# Designing a minibinder against an MqsA-family antitoxin

The target is an MqsA-family antitoxin protein from Dorea, part of a type II toxin–antitoxin system; the sequence shown may be only one domain of it. In such systems, the antitoxin restrains a partner toxin.

Target sequence: MKDTYRKKEGFLTSSDIRNIREKYGISQSDLCMLLGWGGKTITRYESHQVQDKAHDTILKKIDQDLEWFLSLLNDAKDNISSEAYRKYLETATTLYEEDQGLSRLCLRRRKIF

The binder is a 70-residue helical minibinder.

Starting binder sequence: QLERYERLVARRASRRRARRIRRIVRMALENAGDSVMFELLMRILARRLKKYFSKEEIERFLEAVIRAAQ

Structure prediction before any mutation:
């Protein structure tokens, strides 16, 4: 229902947003922290609220730009736990290595896992 | 010297690509004490430099970043 609307408007679906976050292994609240959003914003987008165009663009960008994710993580590292920071960094390293292998083979996923 | 290599980046890469490379260098210098983040950033930097620099030049560039980070 709301995902049908999102698809018609070219927006990320609720599932798309969850998949982006789970790809990075980051909690809903920590992703909000990285993005400078209210702490429940991602929770609402994954459940019942349609994101505005500005937030949709930002989520698409973070999905496709690992270097930007790393810059946000770097800027927020003092605001998240050391354990969470280390976990997100390990996941980002794995994503980078996977993208490197796929890109070298010209097997372009066009999207991040 | 790192400044020498950053000037070469500005000459060889587009303005947009040079900005991305400089951001990676800055982040690496800020994370000299975090070996996991530093190593990841250095791998990303090396990859980004491949379009503009020979393998030998990349090695010297990375050495200059390491030296500046100390």
């Amino acid at each position: 229902m709301k995902d049908t609307y999102r698809k018609k408007e070219g927006f990320l679906t609720s599932s798309d947003i969850r998949n982006i976050r789970e790809k990075y292994g980051i909690s809903q609240s920590d992703l909000c922290m990285l993005l400078g959003w209210g702490g429940k914003t991602i929770t609402r987008y994954e459940s019942h609220q349609v994101q505005d165009k500005a937030h949709d663009t930002i989520l698409k960008k973070i999905d496709q730009d690992l270097e930007w994710f790393l810059s946000l993580l770097n800027d927020a590292k003092d605001n998240i736990s050391s354990e969470a920071y280390r976990k997100y960094l390990e996941t980002a390293t794995t994503l980078y290595e996977e993208d490197q292998g796929l890109s070298r083979l010209c097997l372009r996923r066009r999207k991040i896992f | 010297q790192l400044e020498r290599y950053e000037r070469l980046v500005a000459r060889r890469a587009s303005r947009r690509r040079a900005r991305r490379i400089r951001r990676i260098v800055r982040m690496a210098l800020e994370n000299a004490g975090d070996s996991v983040m530093f190593e990841l950033l250095m791998r990303i930097l090396a990859r980004r430099l491949k379009k503009y620099f020979s393998k030998e030049e990349i090695e010297r560039f990375l050495e200059a970043v390491i030296r500046a980070a100390q």

Every structure and every binding outcome here is computed; nothing has been measured in the laboratory.

The site lies mostly on target helices. It mixes acidic residues (Asp65, Glu67, Glu97), polar ones (Ser71, Asn74, Gln100) and an apolar stretch that includes Leu70 and Leu89, with Tyr85 and Tyr96 nearby. The binder meets it with helix 2, helix 3 and the loop between them.

Each step mutates the reference, the best design so far. A set of mutations is kept only if it is predicted to improve on the reference; otherwise the next step starts from the same reference.

## Helices 2 and 3 along the acidic and polar residues

Step 1 combines R20M, I24L and R43K. In the reference, binder Arg20 forms salt bridges with target Asp65 and Glu67, Ile24 only grazes Glu67, and Arg43 pairs with Glu97. The combined substitution is predicted to reduce affinity for the target. Lys43 keeps its salt bridge and Leu24 rests more firmly on Glu67, but Met20 hardly reaches Glu67. The likely cost is the positive charge lost at position 20.

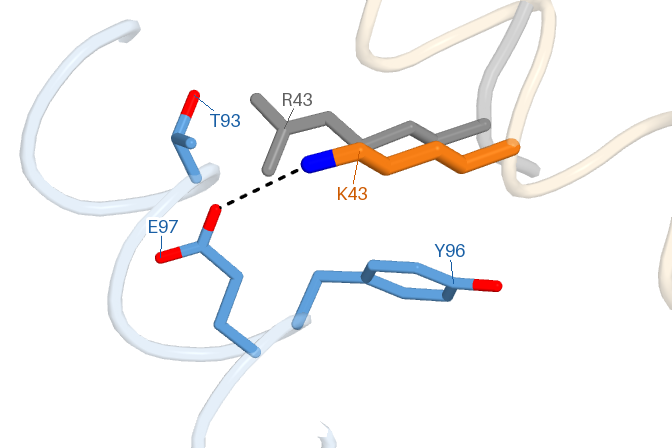
Close-up of R43K, with target residues Thr93, Tyr96 and Glu97. Each close-up shows one of several predicted models, with close polar atoms joined by dashes; the text goes by what most predictions agree on, which may be fewer bonds.

In this and the other close-ups, the old side chain is gray, the new one orange and the target's residues blue.

Step 2 makes Q1N, R17I, V36I and L40V. Gln1 and Arg17 hold no target contact; Val36 sits against Leu89, and Leu40 against Leu70, Thr93 and Tyr96. Carrying these mutations, the binder is probably a far weaker binder than the reference. Ile36 keeps Leu89, while Val40 retains only Thr93. Valine is shorter than leucine, which may explain the lost contacts.

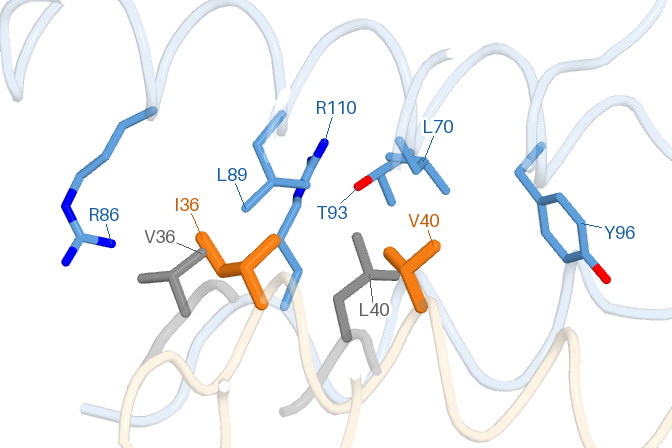
Close-up of L40V and V36I, with target residues including Leu70, Leu89, Thr93 and Tyr96.

Step 3 brings E30Q, R43Y, R47P and R48G. Glu30 hydrogen-bonds to Asn74, Arg43 pairs with Glu97, Arg47 lies against Tyr96 and Gln100 and hydrogen-bonds to the latter, and Arg48 pairs with Glu67. The model says this set greatly weakens the interface with the target. No placement is reliable enough to read new contacts. Proline and glycine both tend to disfavor helix, so helix 3 itself may suffer.

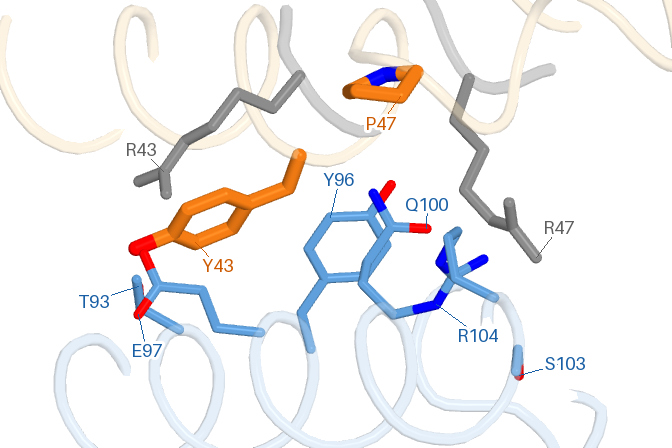
Close-up of R43Y and R47P, laid onto the earlier design's pose, with target residues including Tyr96, Glu97 and Gln100.

Step 4 pairs R43D with R47S, replacing the arginines that meet Glu97 and the Tyr96–Gln100 pair. The binder bearing both mutations is predicted to perform about like the reference, so neither is kept. Asp43 finds a different partner, a salt bridge with Arg110, and its backbone hydrogen-bonds to Tyr96. Ser47 keeps the hydrogen bond to Gln100. Arg20 now has the like-charged Lys61 close by. The new salt bridge may offset the lost one.

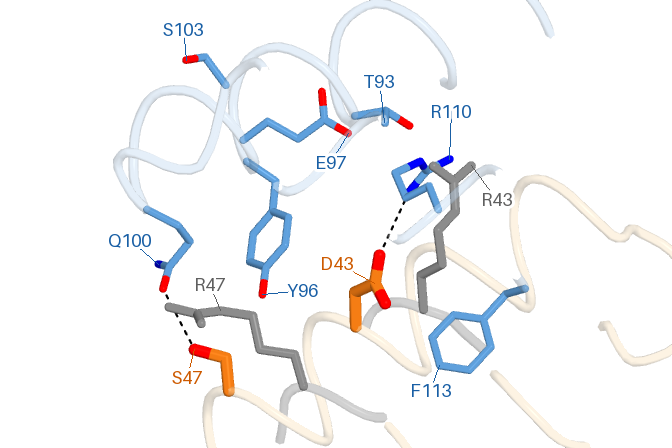
Close-up of R43D and R47S, with target residues including Tyr96, Glu97, Gln100 and Arg110.

## The apolar stretch and its polar border

Step 5 introduces M37E, R43H and R47D. Met37 nestles against Leu70, Tyr85 and Leu89; the two arginines have the roles already described. The combined substitution is predicted to reduce affinity for the target severely. The pose is too uncertain to show new contacts. One plausible cause is the charge that Glu37 would bring to an apolar surface.

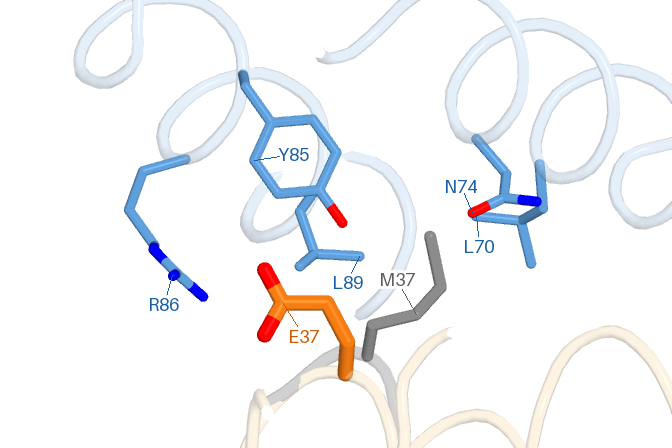
Close-up of M37E, laid onto the earlier design's pose, with target residues including Leu70, Tyr85 and Leu89.

Step 6 changes R43L and I44W. Arg43 pairs with Glu97, and Ile44 rests against Glu67 and Tyr96. With both mutations, the binder is probably a much weaker binder than the reference. Again the complex cannot be placed with confidence. Tryptophan is far larger than isoleucine and may not fit, though the loss of Arg43 is not separated from it.

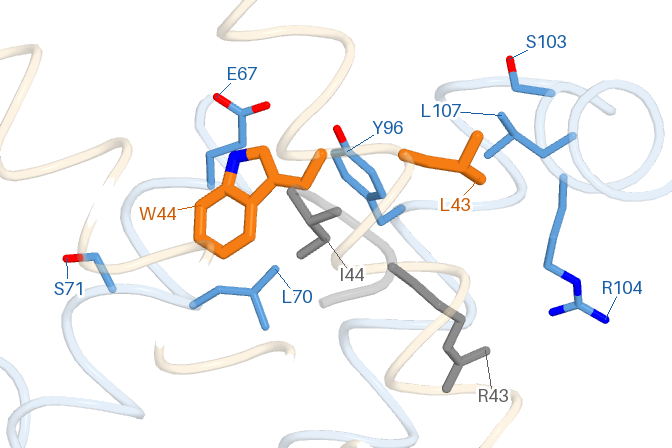
Close-up of I44W and R43L, with target residues including Glu67, Leu70, Tyr96 and Leu107.

Step 7 takes helix 2, with M27E and E30K. Met27 lies against Ser71, and Glu30 hydrogen-bonds to Asn74. The model says the pair greatly weakens the interface with the target. It gives no dependable view of either new side chain. Both mutations alter charge, which may be what upsets the fit, but the contacts cannot say which matters more.

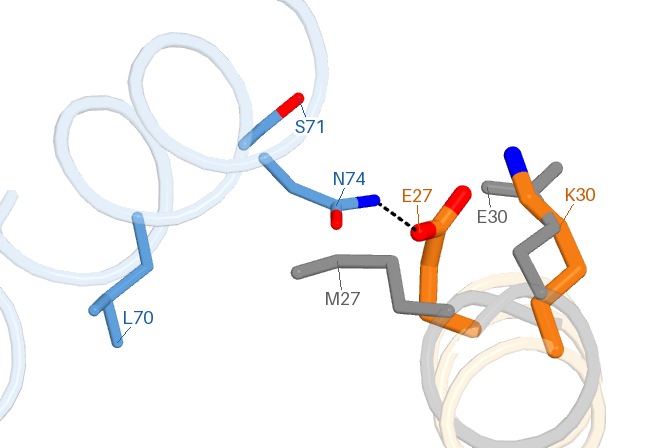
Close-up of M27E and E30K, with target residues Leu70, Ser71 and Asn74.

Step 8 applies R20T, E30T, V36F and R48L. Arg20 pairs with Asp65 and Glu67, Arg48 also pairs with Glu67, Glu30 bonds to Asn74, and Val36 touches Leu89. The binder bearing this set is predicted to underperform the reference by a wide margin. No trustworthy new contacts emerge. Threonine and leucine carry no charge, so Glu67 probably loses both of its salt-bridge partners.

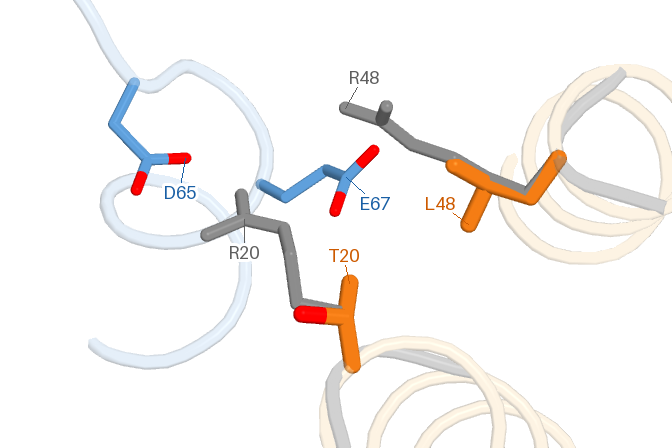
Close-up of R20T and R48L, laid onto the earlier design's pose, with target residues Asp65 and Glu67.

Step 9 tries M37D, L40Q, I44V and R47K. The first three replace side chains that cover Leu70, Leu89, Thr93 and Tyr96, among others; the fourth replaces the arginine at Gln100. The combined substitution is predicted to reduce affinity for the target drastically. The binding pose is unresolved. Aspartate and glutamine are poor matches for apolar neighbors, a likely contributor.

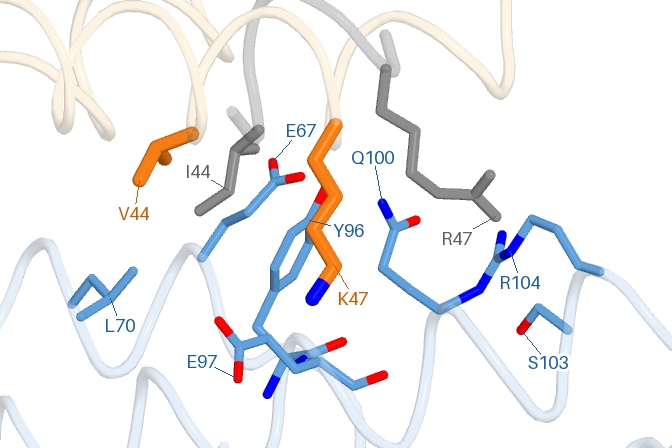
Close-up of R47K and I44V, laid onto the earlier design's pose, with target residues including Glu67, Tyr96 and Gln100.

Step 10 reaches into the loop, with N31F and D34A alongside L40V and R47V. Asn31 hydrogen-bonds to Asn74 and Lys77, and Asp34 to Tyr85; Leu40 and Arg47 hold their usual places. Carrying these mutations, the binder is probably far weaker than the reference. Its pose is not predicted clearly. Phenylalanine and alanine side chains cannot form the loop's hydrogen bonds, which may contribute.

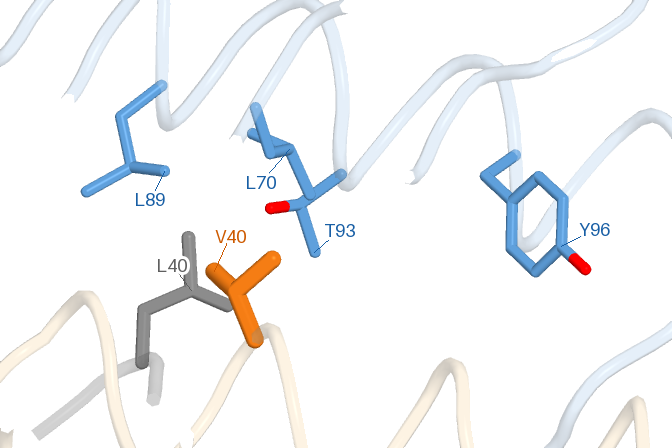
Close-up of L40V, with target residues Leu70, Leu89, Thr93 and Tyr96.

## Both helices across the whole site

Step 11 makes R20H, M37Y, L40Y and R47S, touching the acidic contacts, the apolar stretch and Gln100 together. The model says the set greatly weakens the interface with the target. Here, though, the contacts can be read, in a shifted pose. Tyr37 lies against Leu70, Asn74 and Leu89 and hydrogen-bonds to the backbone of Leu70. Tyr40 meets Leu89, Glu90 and Thr93, with a hydrogen bond to Glu90. His20 bonds to Glu67, and Ser47 moves onto Glu97. Arg23 and Arg43 gain salt bridges with Asp65 and Glu90, but Glu30, Val36 and Ile44 lose their contacts with Asn74, Leu89 and Glu67. The bulk of two tyrosines may force the shift.

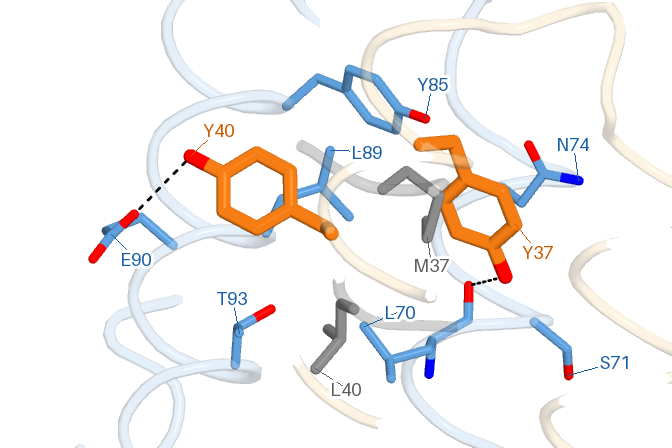
Close-up of L40Y and M37Y, with target residues including Leu70, Asn74, Leu89 and Glu90.

Step 12 combines I24L, R43M, I44T and R48E. Ile24 lightly meets Glu67, Ile44 covers Glu67 and Tyr96, and the arginines pair with Glu97 and Glu67. The binder bearing the set is predicted to fall far short of the reference. New contacts cannot be assigned. Glu48 would place a negative charge near Glu67, a probable source of repulsion.

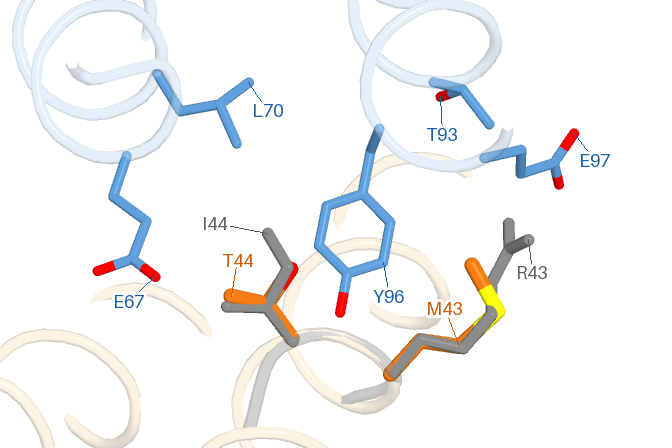
Close-up of R43M and I44T, laid onto the earlier design's pose, with target residues including Glu67, Tyr96 and Glu97.

Step 13 changes A10S, V36A and M42Q. Only Val36 touches the target, at Leu89. The combined substitution is predicted to enhance affinity for the target, and all three mutations enter the reference. Ala36 now only brushes Leu89, while Ser10 and Gln42 remain out of contact. The contacts do not explain the gain.

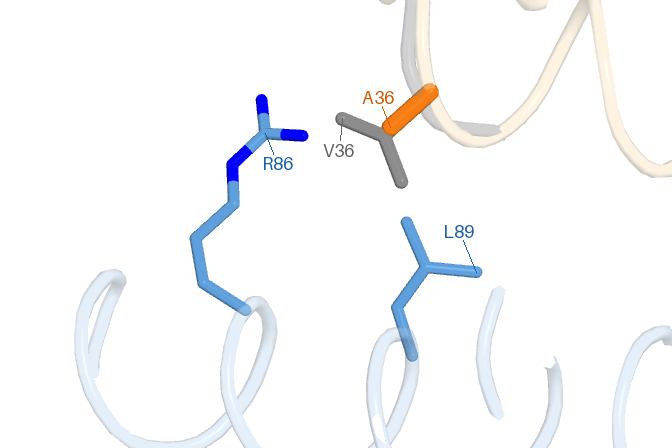
Close-up of V36A, with target residues Arg86 and Leu89.

Step 14 tests E30V and R48Y, at the partners of Asn74 and Glu67. With both mutations, the binder is probably a far weaker binder than the reference. Val30 makes no lasting contact. Tyr48 rests on Glu67 and hydrogen-bonds to it, and Met27 gains Leu70. Valine's side chain cannot hydrogen-bond to Asn74, and tyrosine does not replace arginine's charge; either may matter.

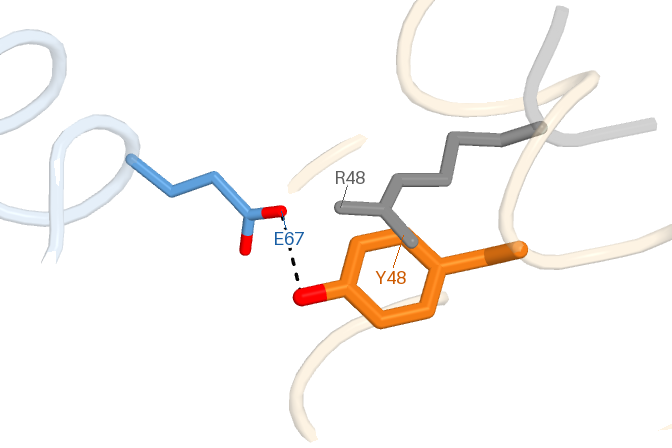
Close-up of R48Y, with target residue Glu67.

Step 15 joins L40I to R43M. Leu40 spans Leu70, Thr93 and Tyr96; Arg43 pairs with Glu97. The model says the pair weakens the interface with the target. Ile40 keeps Thr93 and Tyr96 but loses Leu70. Met43 settles against Tyr96, Leu102 and Leu107, and Met37 adds Asn74. These apolar gains apparently do not make up for the lost salt bridge and Leu70 contact.

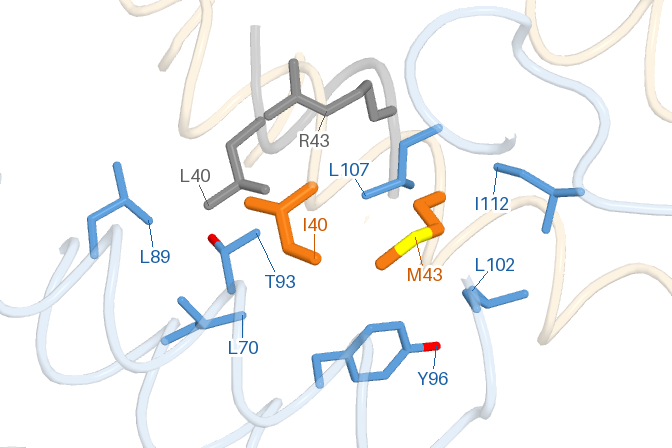
Close-up of R43M and L40I, with target residues including Leu70, Tyr96, Leu102 and Leu107.

## Outer positions and the contact surface

Step 16 makes A28M and I66E, both at residues without target contacts. The binder bearing them is predicted to outperform the reference, and both are kept. Neither new side chain reaches the target, although Arg48 now also lies against Glu67. That contact alone does not account for the result.

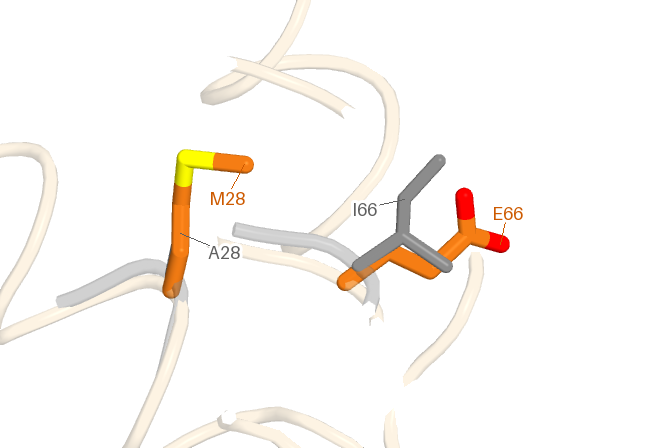
Close-up of I66E and A28M, with no target residue close enough to be drawn.

Step 17 applies Q1S, R26E, K50E and E63D, again away from the target. The combined substitution is predicted to enhance affinity for the target, and all four mutations join the reference. None makes direct contact, but the pose shifts: Arg23 now forms a salt bridge with Asp75 and hydrogen bonds to Ser71, including its backbone. These new contacts may contribute to the gain.

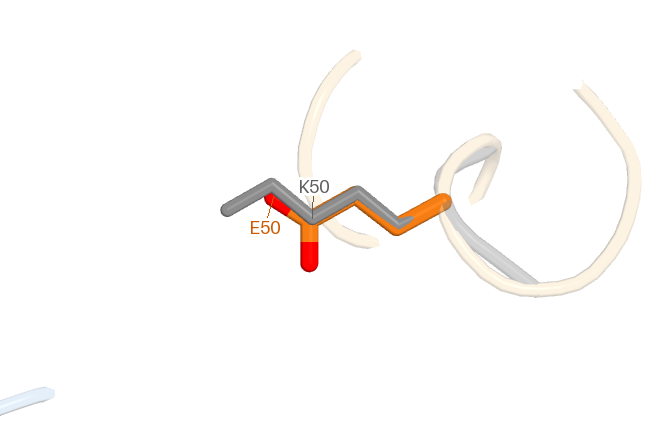
Close-up of K50E, with the old binder laid onto the new pose and no target residue close enough to be drawn.

Step 18 introduces S10R, R22E, R47H and I58T. Only Arg47 touches the target, through a hydrogen bond to Gln100. Carrying the set, the binder is probably little different from the reference, which therefore stays as it is. His47 makes only slight contact with Tyr96 and Gln100, suggesting that the original hydrogen bond is not decisive in this setting.

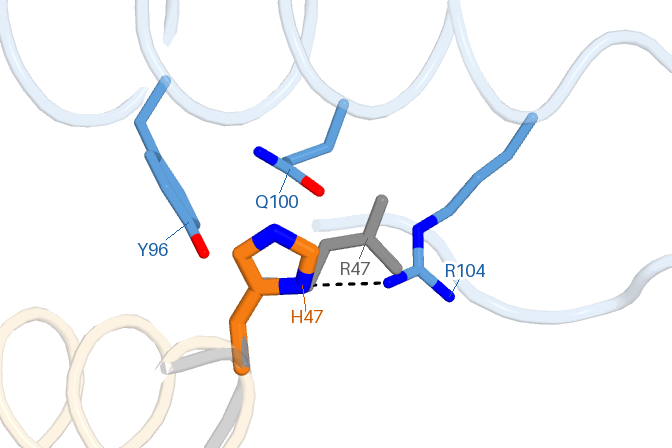
Close-up of R47H, with target residues Tyr96, Gln100 and Arg104.

Step 19 combines D34V, M37A, R43N and L62Y. In the current reference, Asp34 hydrogen-bonds to Tyr85 and pairs with Arg86, Met37 covers Leu70, Tyr85 and Leu89, Arg43 pairs with Glu97 and meets Leu107, and Leu62 skims Arg110. The model says the set greatly weakens the interface with the target. The new pose is too uncertain to interpret. Three of the mutations remove charge or apolar bulk from established contacts, which probably matters.

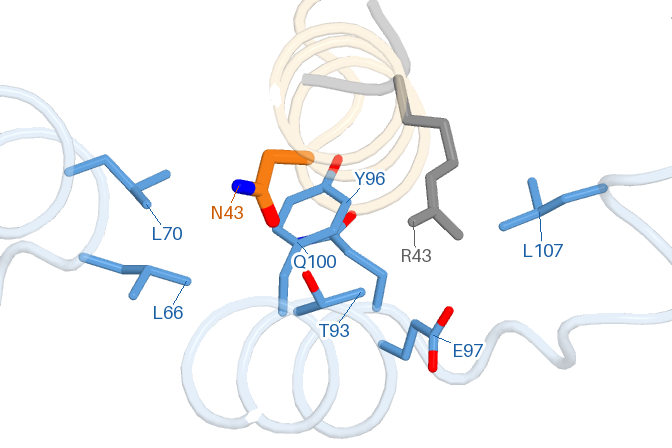
Close-up of R43N, laid onto the earlier design's pose, with target residues including Tyr96, Glu97 and Leu107.

## The final design and what this target wants

The best design is the one from step 17, predicted to bind far better than the starting binder. It carries Q1S, A10S, R26E, A28M, V36A, M42Q, K50E, E63D and I66E.

Final binder sequence: SLERYERLVSRRASRRRARRIRRIVEMMLENAGDSAMFELLQRILARRLEKYFSKEEIERFLDAVERAAQ

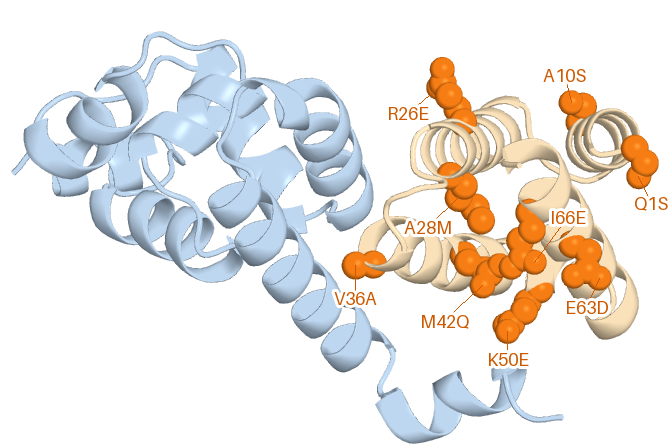
The whole final complex, with the target pale blue, the binder pale orange and the side chains that differ from the start as orange spheres.

The predictions favor keeping an apolar core on helix 3: Met37, Leu40 and Ile44, against Leu70, Leu89 and Tyr96. Every replacement tried there belongs to a weaker set, whether charged, polar, larger or smaller. Position 36 is different, since alanine belongs to an improving set.

Around that core, the target's acidic residues favor positive charge. Arg20 and Arg48 serve Glu67, and no set that replaces either holds its ground. Arg43 suits Glu97, yet aspartate is tolerated alongside Ser47, probably by turning to Arg110. Position 47 is more forgiving: serine and histidine each appear in a neutral set, while proline is best avoided within the helix.

On helix 2 and the loop, Glu30, Asn31 and Asp34 supply polar partners for Asn74, Lys77, Tyr85 and Arg86, and Met27 lies beside Ser71 and Asn74. Changes at these positions appear only in much weaker sets.

Because every step combines mutations, these are tendencies rather than isolated effects. The predicted gains come mainly from residues outside the interface, so it is worth exploring those positions while leaving the main contacts alone.